Substitutions in a nanobody directed at a ThiS family protein

The target is a ThiS family protein from Acidilobus, or one domain of it: MGKVKVKFLGYIADLAGASEAEVDVEGEARVEDIAPVIRKLRRSDYVLLVDGKGAEPNTPVRPGSVVVILPETGGG

The starting nanobody, numbered sequentially along its chain, is: QVQLQESGGGLVQAGGSLRLSCKASGITVSTYLMTWYRQAPGKERELVALITRGGYADTVDSVKGRFTISRDNVQNTVYLEMNNLKPEDTAVYYCNALNTSSHVNYWGQGTQVTVSS

Predicted structure:
């Protein structure tokens, strides 16, 4: 059992209700289960990173990982 | 062959400014997630700033308001403009290009930034 840290950037933080979250995970979980906010979004609207590497909604994550979820388009 | 070449690092006094460049060859920066990371001695490499294919740009909280990432698609170069530098910004700065579909990424060799008090 351990924690996964999730960082929500841009407007995704508003949708998630926080800019960060810590989620308890036993073994491993999928990104979309840890951060269900992405189910509200089209896949083309966001990017997923797990520990700095590209990821997908079904990517497994383990305790100690950092997940970053960010908009594909927006302010710049 | 893909190469990312960082430049623009150096020694600067606290409060000063630097602009880092990441010139890419073998890829087109506008089709990648371009990210700056940094690693200070004895610490893990940490995210600093990113710019997506679609133009979303952001920085982490610790440098928000002081650092700006931008992209020049004609020069195939990504920049990190660093203002009001602090000793805690001292690190090797790395450029990363990530293909968000294939998950293949490329790293530069890094450029040293040293901020003296």
């Amino acid at each position: 059992m351990g924690k996964v840290k999730v960082k929500f950037l841009g407007y995704i933080a508003d949708l998630a209700g926080a800019s960060e979250a810590e989620v308890d995970v036993e073994g491993e979980a999928r990104v979309e289960d840890i951060a269900p906010v992405i189910r509200k979004l089209r896949r083309s609207d966001y990017v997923l990173l797990v520990d700095g590497k590209g990821a997908e909604p079904n990517t497994p994550v383990r305790p100690g990982s950092v997940v970053v979820i960010l908009p594909e388009t927006g302010g710049g | 062959q893909v190469q990312l070449q960082e430049s623009g690092g150096g020694l600067v006094q606290a409060g000063g400014s630097l602009r880092l460049s990441c010139k890419a060859s073998g890829i087109t920066v506008s089709t990648y997630l371009m990210t700056w990371y940094r690693q200070a001695p004895g610490k893990e490499r940490e995210l600093v700033a990113l710019i997506t294919r679609g133009g979303y740009a952001d920085t982490v909280d610790s440098v928000k308001g002081r650092f700006t990432i931008s992209r020049d698609n004609v020069q195939n170069t990504v920049y990190l403009e660093m203002n009001n530098l602090k000793p805690e910004d001292t690190a090797v700065y790395y450029c990363n290009a990530l293909n968000t579909s294939s998950h293949v990424n490329y790293w530069g060799q890094g450029t040293q930034v040293t901020v003296s008090s």

All structures and binding effects described here are computed predictions, and none is a measurement.

1. The first variant combines Y56F in CDR2 with H103G in CDR3. Tyr56 lies against target Leu9, Gly10, Leu70, Pro71 and Thr73 and hydrogen-bonds to the Gly10 backbone. His103 contacts target Gly54, Ala55 and Glu56, with hydrogen bonds to the first and last. Where both substitutions are made, predicted affinity slips. Phe56 keeps the packing but lacks the hydrogen-bonding hydroxyl. Gly103 makes no lasting contact, and binder Leu98 and Thr100 also let go, suggesting that CDR3 has lost an anchor.

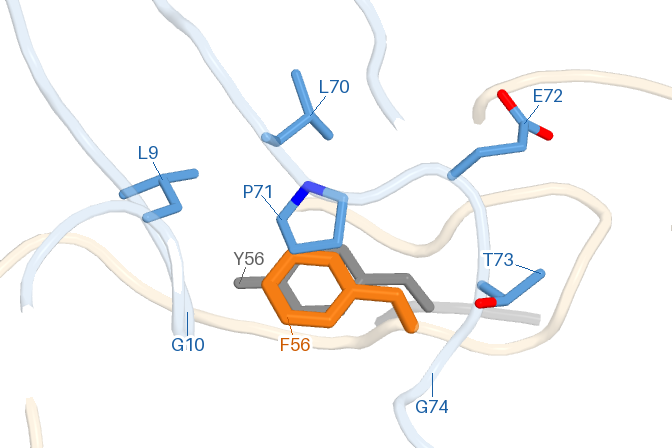
Y56F beside target Leu9, Gly10, Leu70 and Pro71, with the old side chain gray, the new one orange and target residues blue. The close-ups each come from a single predicted structure, whose polar contacts are dashed; some don't hold up in repeat predictions, and the text doesn't count them.

2. L33M in CDR1 is paired with G54R in CDR2. Leu33 rests on target Leu49, while the binder's Gly54 only grazes target Glu72 to Gly74. Introduced together, they are a predicted improvement for binding, and the variant becomes the parent sequence. Met33 reaches target Val47 as well as Leu49, and Arg54 packs against target Glu72 and Thr73. Both longer side chains plausibly cover more surface, and arginine's charge may suit the nearby glutamate.

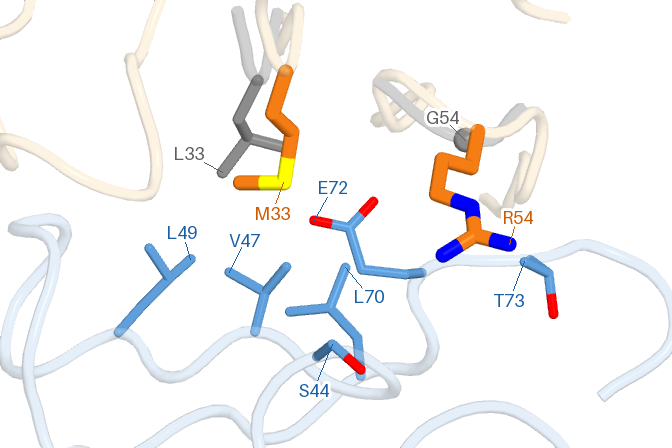
G54R and L33M with target Val47, Leu49, Glu72 and Thr73.

3. R53Y and Y56S both alter CDR2. Arg53 now only brushes target Glu72, while Tyr56 spans the patch around target Leu9 and Pro71. The pair greatly weakens predicted affinity. No reliable bound arrangement emerges, so new contacts cannot be assigned. Serine is probably too small and polar to replace the ring, though Tyr53 may share the blame.

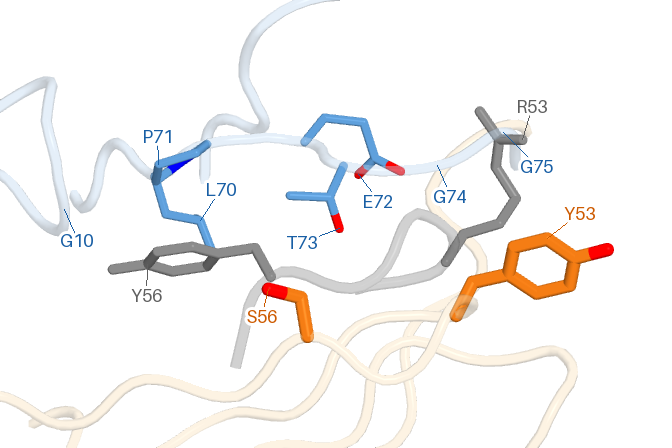
Y56S and R53Y near target Gly10, Leu70, Pro71 and Glu72.

4. R54Y replaces the arginine lying on target Glu72 and Thr73, and T100V replaces the CDR3 threonine on target Val47. With these in place, the binder is predicted to underperform the parent sequence. Both new side chains keep the same partners, but binder Thr52 loses its packing and backbone hydrogen bond with target Glu72. That disturbance may outweigh new contacts elsewhere, such as framework Leu47 on target Val68.

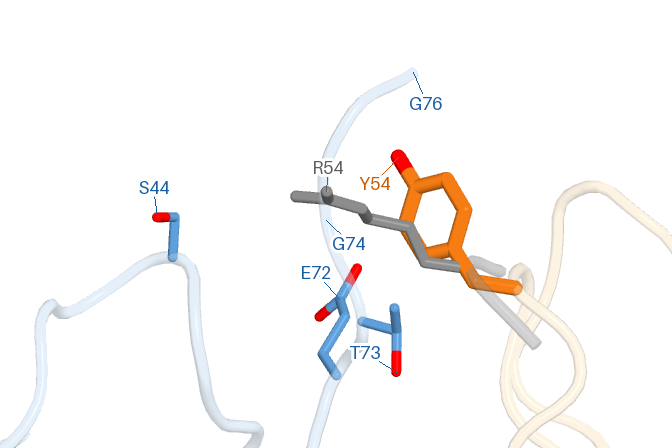
R54Y beside target Glu72, Thr73 and Gly74.

5. G55T and Y56R change adjacent CDR2 residues. Gly55 scarcely meets target Glu72 and Gly74, whereas Tyr56 covers target Leu9, Leu70 and Pro71. Here computed affinity falls steeply, and the complex has no dependable model. A charged side chain is likely a poor match for this nonpolar patch, and branched threonine may restrict a turn that glycine allows.

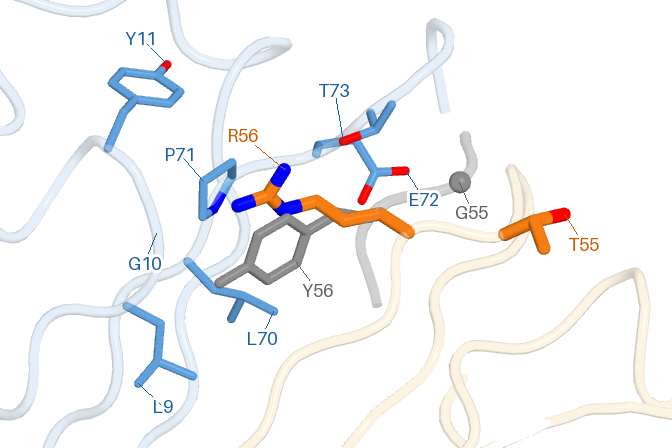
Y56R and G55T near target Leu9, Gly10, Leu70 and Pro71.

6. L50I alters the CDR2 leucine on target Leu70, and Y56F again removes the hydroxyl bonded to target Gly10. This combination is a predicted gain for binding and becomes the parent sequence. Ile50 stays on target Leu70, and Phe56 keeps nearly all the ring's packing. Binder Asp58 now bonds to the target's Gly10 backbone, while framework Asp61 bonds to target Ser19 and framework Leu47 meets target Val68. With Asp58 taking over, the hydroxyl appears dispensable, which points to H103G as the likelier liability in variant 1.

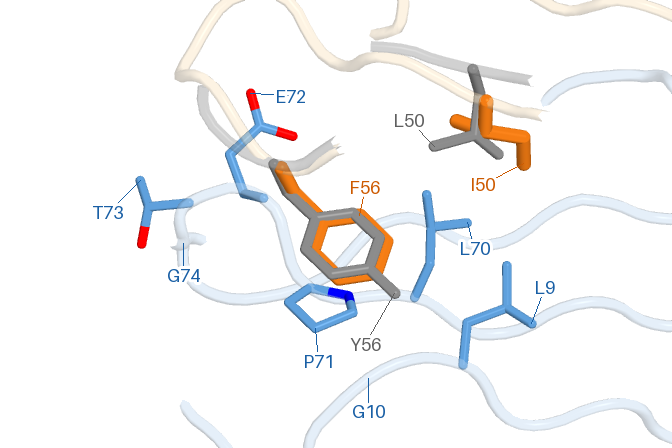
Y56F and L50I with target Leu9, Gly10, Leu70 and Pro71.

7. I50M replaces the isoleucine on target Leu70, and G55D replaces the glycine skirting target Glu72 and Gly74. The pair weakens predicted affinity. Met50 additionally reaches target Leu9, and CDR2 gains backbone hydrogen bonds, but the binder's contacts from Met33 to Leu49, Leu47 to Val68 and Asp58 to Gly10 disappear. Methionine may shift the fit, while Asp55, still marginal to the interface, brings a negative charge near target Glu72.

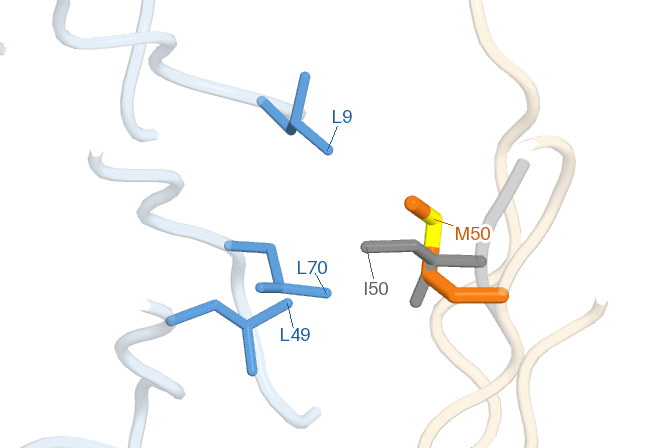
I50M among target Leu9, Leu49 and Leu70.

8. R53V removes an arginine at the fringe of target Glu72, and F56M removes the ring lying across target Leu9, Gly10, Leu70, Pro71 and Thr73. With both in place, the binder is expected to trail the parent sequence. Val53 has no stable partner. Met56 holds the Leu70 side of the target patch but leaves Leu9 and Gly10, although binder Ile50 picks up Leu9. A flexible chain seems to cover this surface less well than a flat ring.

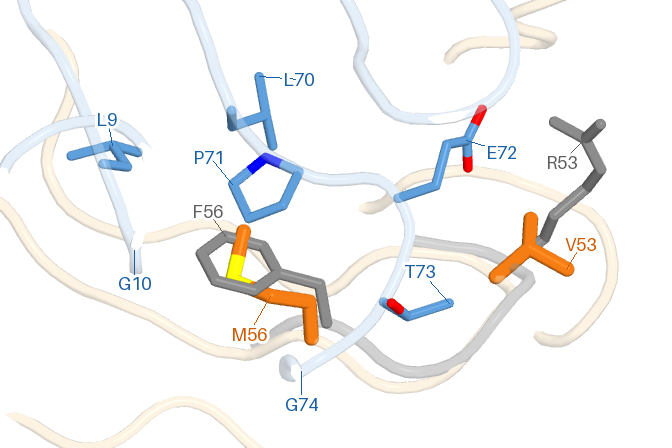
F56M and R53V near target Leu9, Leu70, Pro71 and Glu72.

9. T52I and A57F fall in CDR2. Thr52 packs on target Glu72 and hydrogen-bonds to its backbone, while Ala57 has no persistent contact. Where these are made, modelled affinity drops sharply. Ile52 touches target Glu72 and Thr73 but cannot form the bond, and Phe57 finds no partner. Binder Arg54 and Phe56 also lose contacts, so the threonine hydroxyl may help position the loop.

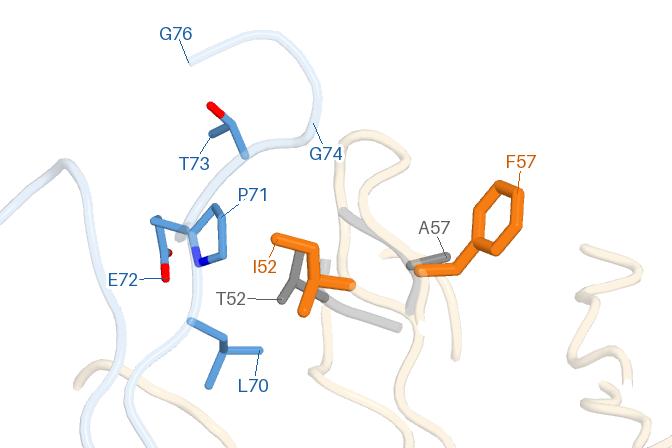
T52I and A57F near target Pro71, Glu72 and Thr73.

10. I50L restores leucine against target Leu70, and L98Q replaces the CDR3 leucine on target Gly54. Together they are a predicted setback for binding. Leu50 adds target Leu9, and Gln98 packs on target Lys53 and bonds to the backbone of target Gly52 and Gly54. Binder His103, however, releases target Ala55 and Glu56. New hydrogen bonds need not repay the cost of stripping water from a polar group, and losing Ile50 may also matter.

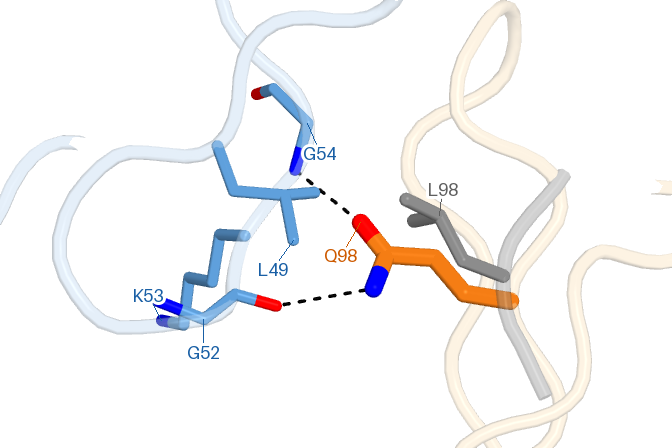
L98Q beside target Gly52, Lys53 and Gly54.

11. I50L, at the contact with target Leu70, now accompanies R54G, which removes the side chain on target Glu72 and Thr73. These reversions lower predicted affinity. Leu50 keeps its partner, and the binder's backbone at positions 53 and 54 bonds to target Glu72. Yet binder Met33, Leu47 and Asp58 lose target Val47, Val68 and Gly10, respectively. The result supports Ile50 and Arg54 as a pair without separating their contributions.

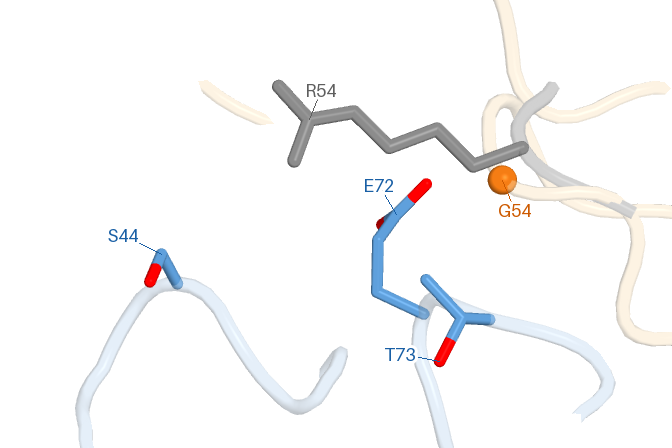
R54G near target Ser44, Glu72 and Thr73.

12. F56Y returns a hydroxyl to the ring on the target's Leu9 and Pro71 patch, and T100Y enlarges the residue on target Val47. With these in place, the binder is predicted to fall far short of the parent sequence. Tyr56 bonds to target Gly10 but no longer packs on it or Leu9. Tyr100 reaches target Val47 and Gly54, while binder Leu98 and His103 lose contacts. Since earlier parents accommodate Tyr56, crowding by Tyr100 is the likelier cause.

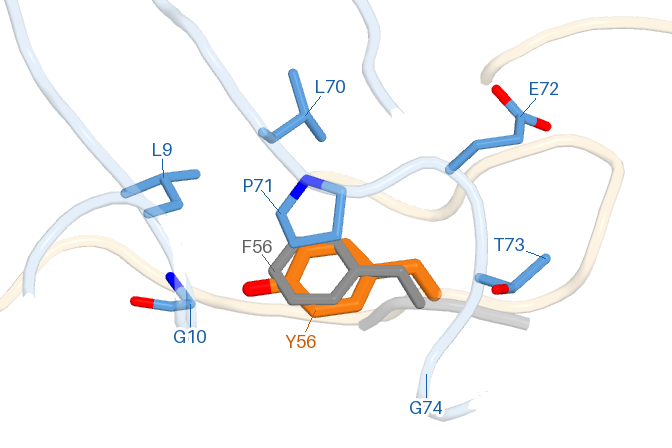
F56Y with target Leu9, Gly10, Leu70 and Pro71.

13. G55T changes the glycine bordering target Glu72 and Gly74, and F56L changes the ring that stretches from target Leu9 to Thr73. Computed affinity falls markedly. Thr55 makes no lasting contact, Leu56 retains only target Pro71, and binder Arg54 leaves target Glu72. Nonpolar character alone seems insufficient at position 56, although Thr55 may also distort the loop.

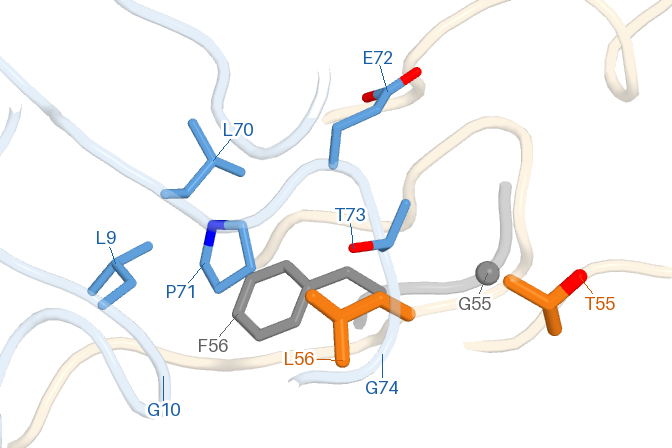
F56L and G55T near target Leu9, Leu70, Pro71 and Glu72.

14. T52N and D58I replace CDR2 residues that hydrogen-bond to the target backbone, at Glu72 and Gly10 respectively. They are a major predicted setback for binding. Both bonds vanish, and Asn52 hardly reaches the target. Ile58 settles on target Leu9 and Pro71, while binder Phe56 loses target Leu9 and Gly10. Asparagine apparently lacks threonine's geometry, and isoleucine may compete with the ring.

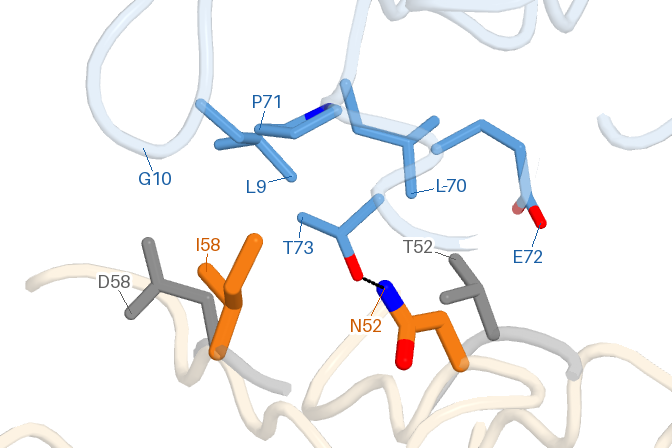
T52N and D58I near target Leu9, Gly10, Pro71 and Glu72.

15. R54Y, at the contact with target Glu72 and Thr73, is combined with T100G, which deletes the side chain on target Val47. The pair severely weakens predicted affinity, and no credible pose remains. Tyr54 fares less badly alongside valine in variant 4, so leaving target Val47 uncovered, or loosening CDR3, may add to the damage.

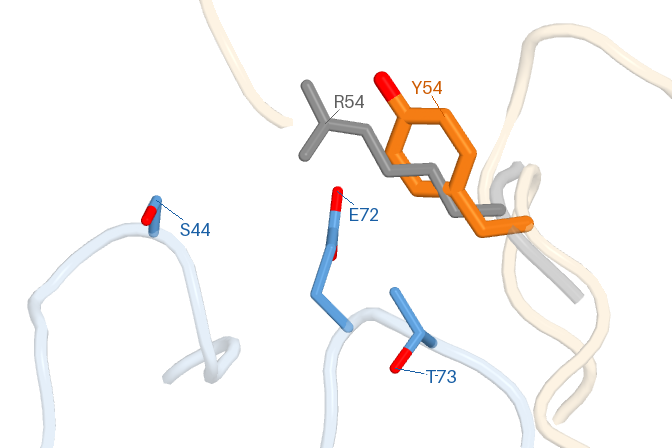
R54Y near target Ser44, Glu72 and Thr73.

16. T52I removes the hydroxyl bonded to target Glu72, and F56N replaces the ring on target Leu9, Leu70 and Pro71 with a small amide. With both in place, the binder is predicted to rank far below the parent sequence. Its position on the target is too uncertain to read contacts from, but losing two CDR2 anchors at once is a plausible explanation.

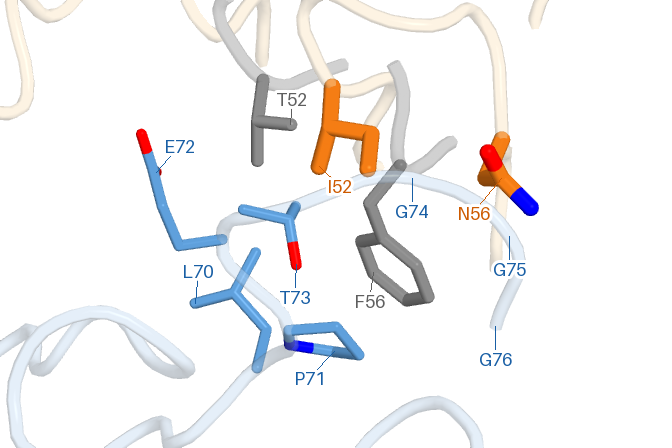
F56N and T52I near target Leu70, Pro71, Glu72 and Thr73.

17. I50N makes the residue on target Leu70 polar, and N105G trims a CDR3 residue that only skims target Gly52. Where these are made, predicted affinity plunges. Asn50 still meets target Leu70, and Gly105 has no stable contact. Binder Thr52 loses its hydrogen bond to target Glu72, and binder Leu47 leaves target Val68. An amide against leucine probably unsettles the nonpolar center, though glycine could also loosen CDR3.

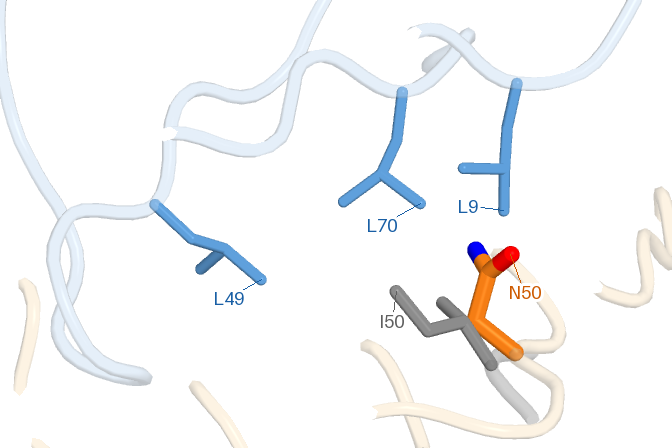
I50N among target Leu9, Leu49 and Leu70.

18. T100V and H103N both lie in CDR3. Thr100 sits on target Val47, and His103 runs along target Gly54 to Glu56. Introduced together, they are a predicted improvement for binding, giving a new parent sequence. Val100 offers target Val47 a wholly nonpolar partner of similar size. Asn103 gives up target Ala55 and Glu56 but keeps the bond to the Gly54 backbone and, like binder Leu98, now packs on target Lys53. That backbone bond may matter more than the Glu56 contact.

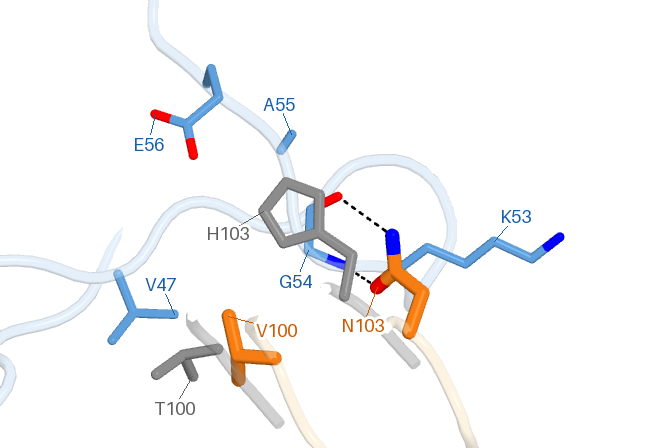
H103N and T100V with target Val47, Lys53, Gly54 and Glu56.

19. G55N adds a side chain at the edge of target Glu72 to Gly74, and F56G removes the ring from target Leu9, Gly10, Leu70, Pro71 and Thr73. The pair weakens predicted affinity. Asn55 and Gly56 form backbone hydrogen bonds with target Gly74 and Glu72, respectively, and binder Asp58 reaches target Leu9, while Val100 leaves target Val47. These bonds may partly offset the missing ring, but the contacts do not fully explain why the loss is milder than in variant 13.

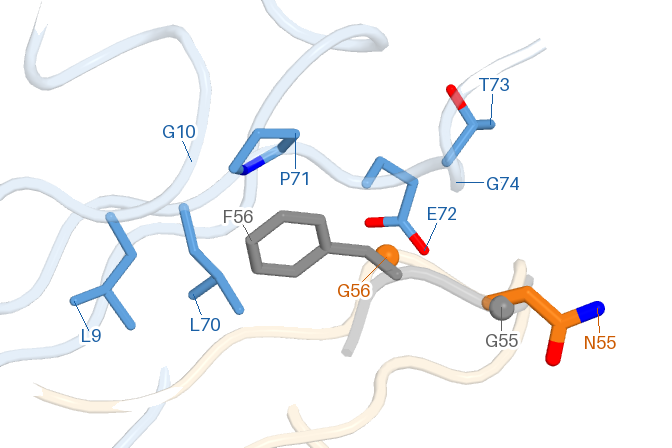
F56G and G55N near target Leu9, Pro71, Glu72 and Gly74.

The best design is variant 18, which carries L33M, L50I, G54R, Y56F, T100V and H103N. Its interface is modelled with confidence, and its predicted binding is far better than that of the starting nanobody.

Its sequence is: QVQLQESGGGLVQAGGSLRLSCKASGITVSTYMMTWYRQAPGKERELVAIITRRGFADTVDSVKGRFTISRDNVQNTVYLEMNNLKPEDTAVYYCNALNVSSNVNYWGQGTQVTVSS

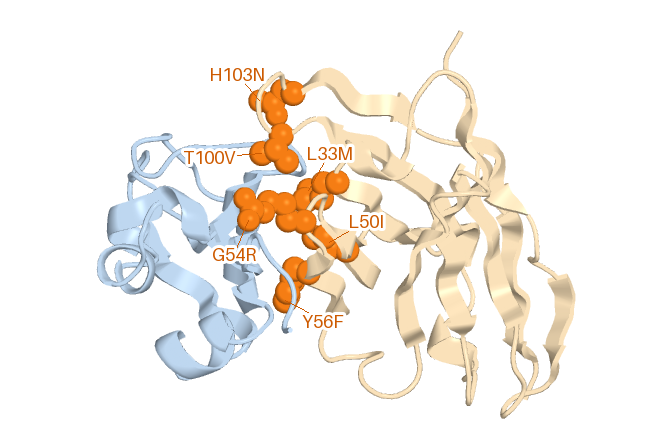
The whole final complex, with the target pale blue, the binder pale orange and side chains that differ from the start as orange spheres.

The predictions favor a binder that covers the target's exposed strands with well-fitted nonpolar side chains. An aromatic ring at binder position 56 spans target Leu9, Gly10, Leu70, Pro71 and Thr73, with phenylalanine serving in the best design. Around it, binder Ile50 meets target Leu70, Met33 meets Leu49, Leu47 meets Val68 and the compact Val100 meets Val47.

At the margins, the predictions favor short polar side chains that bond to the target's loop backbone: binder Thr52 to Glu72, Asp58 to Gly10 and Asn103 to Gly54. Binder Asp61 adds a bond to target Ser19, Arg54 lies along target Glu72 and Thr73, and Leu98 rests on target Lys53.

The models disfavor nonaromatic residues at binder position 56, a polar residue at 50, replacement of Thr52 or Gly55, tyrosine at 54, tyrosine or glycine at 100, and glycine at 103. Because every variant changes two residues, these preferences are inferences from combinations. Across them, added contacts seldom raise predicted affinity when they displace existing anchors.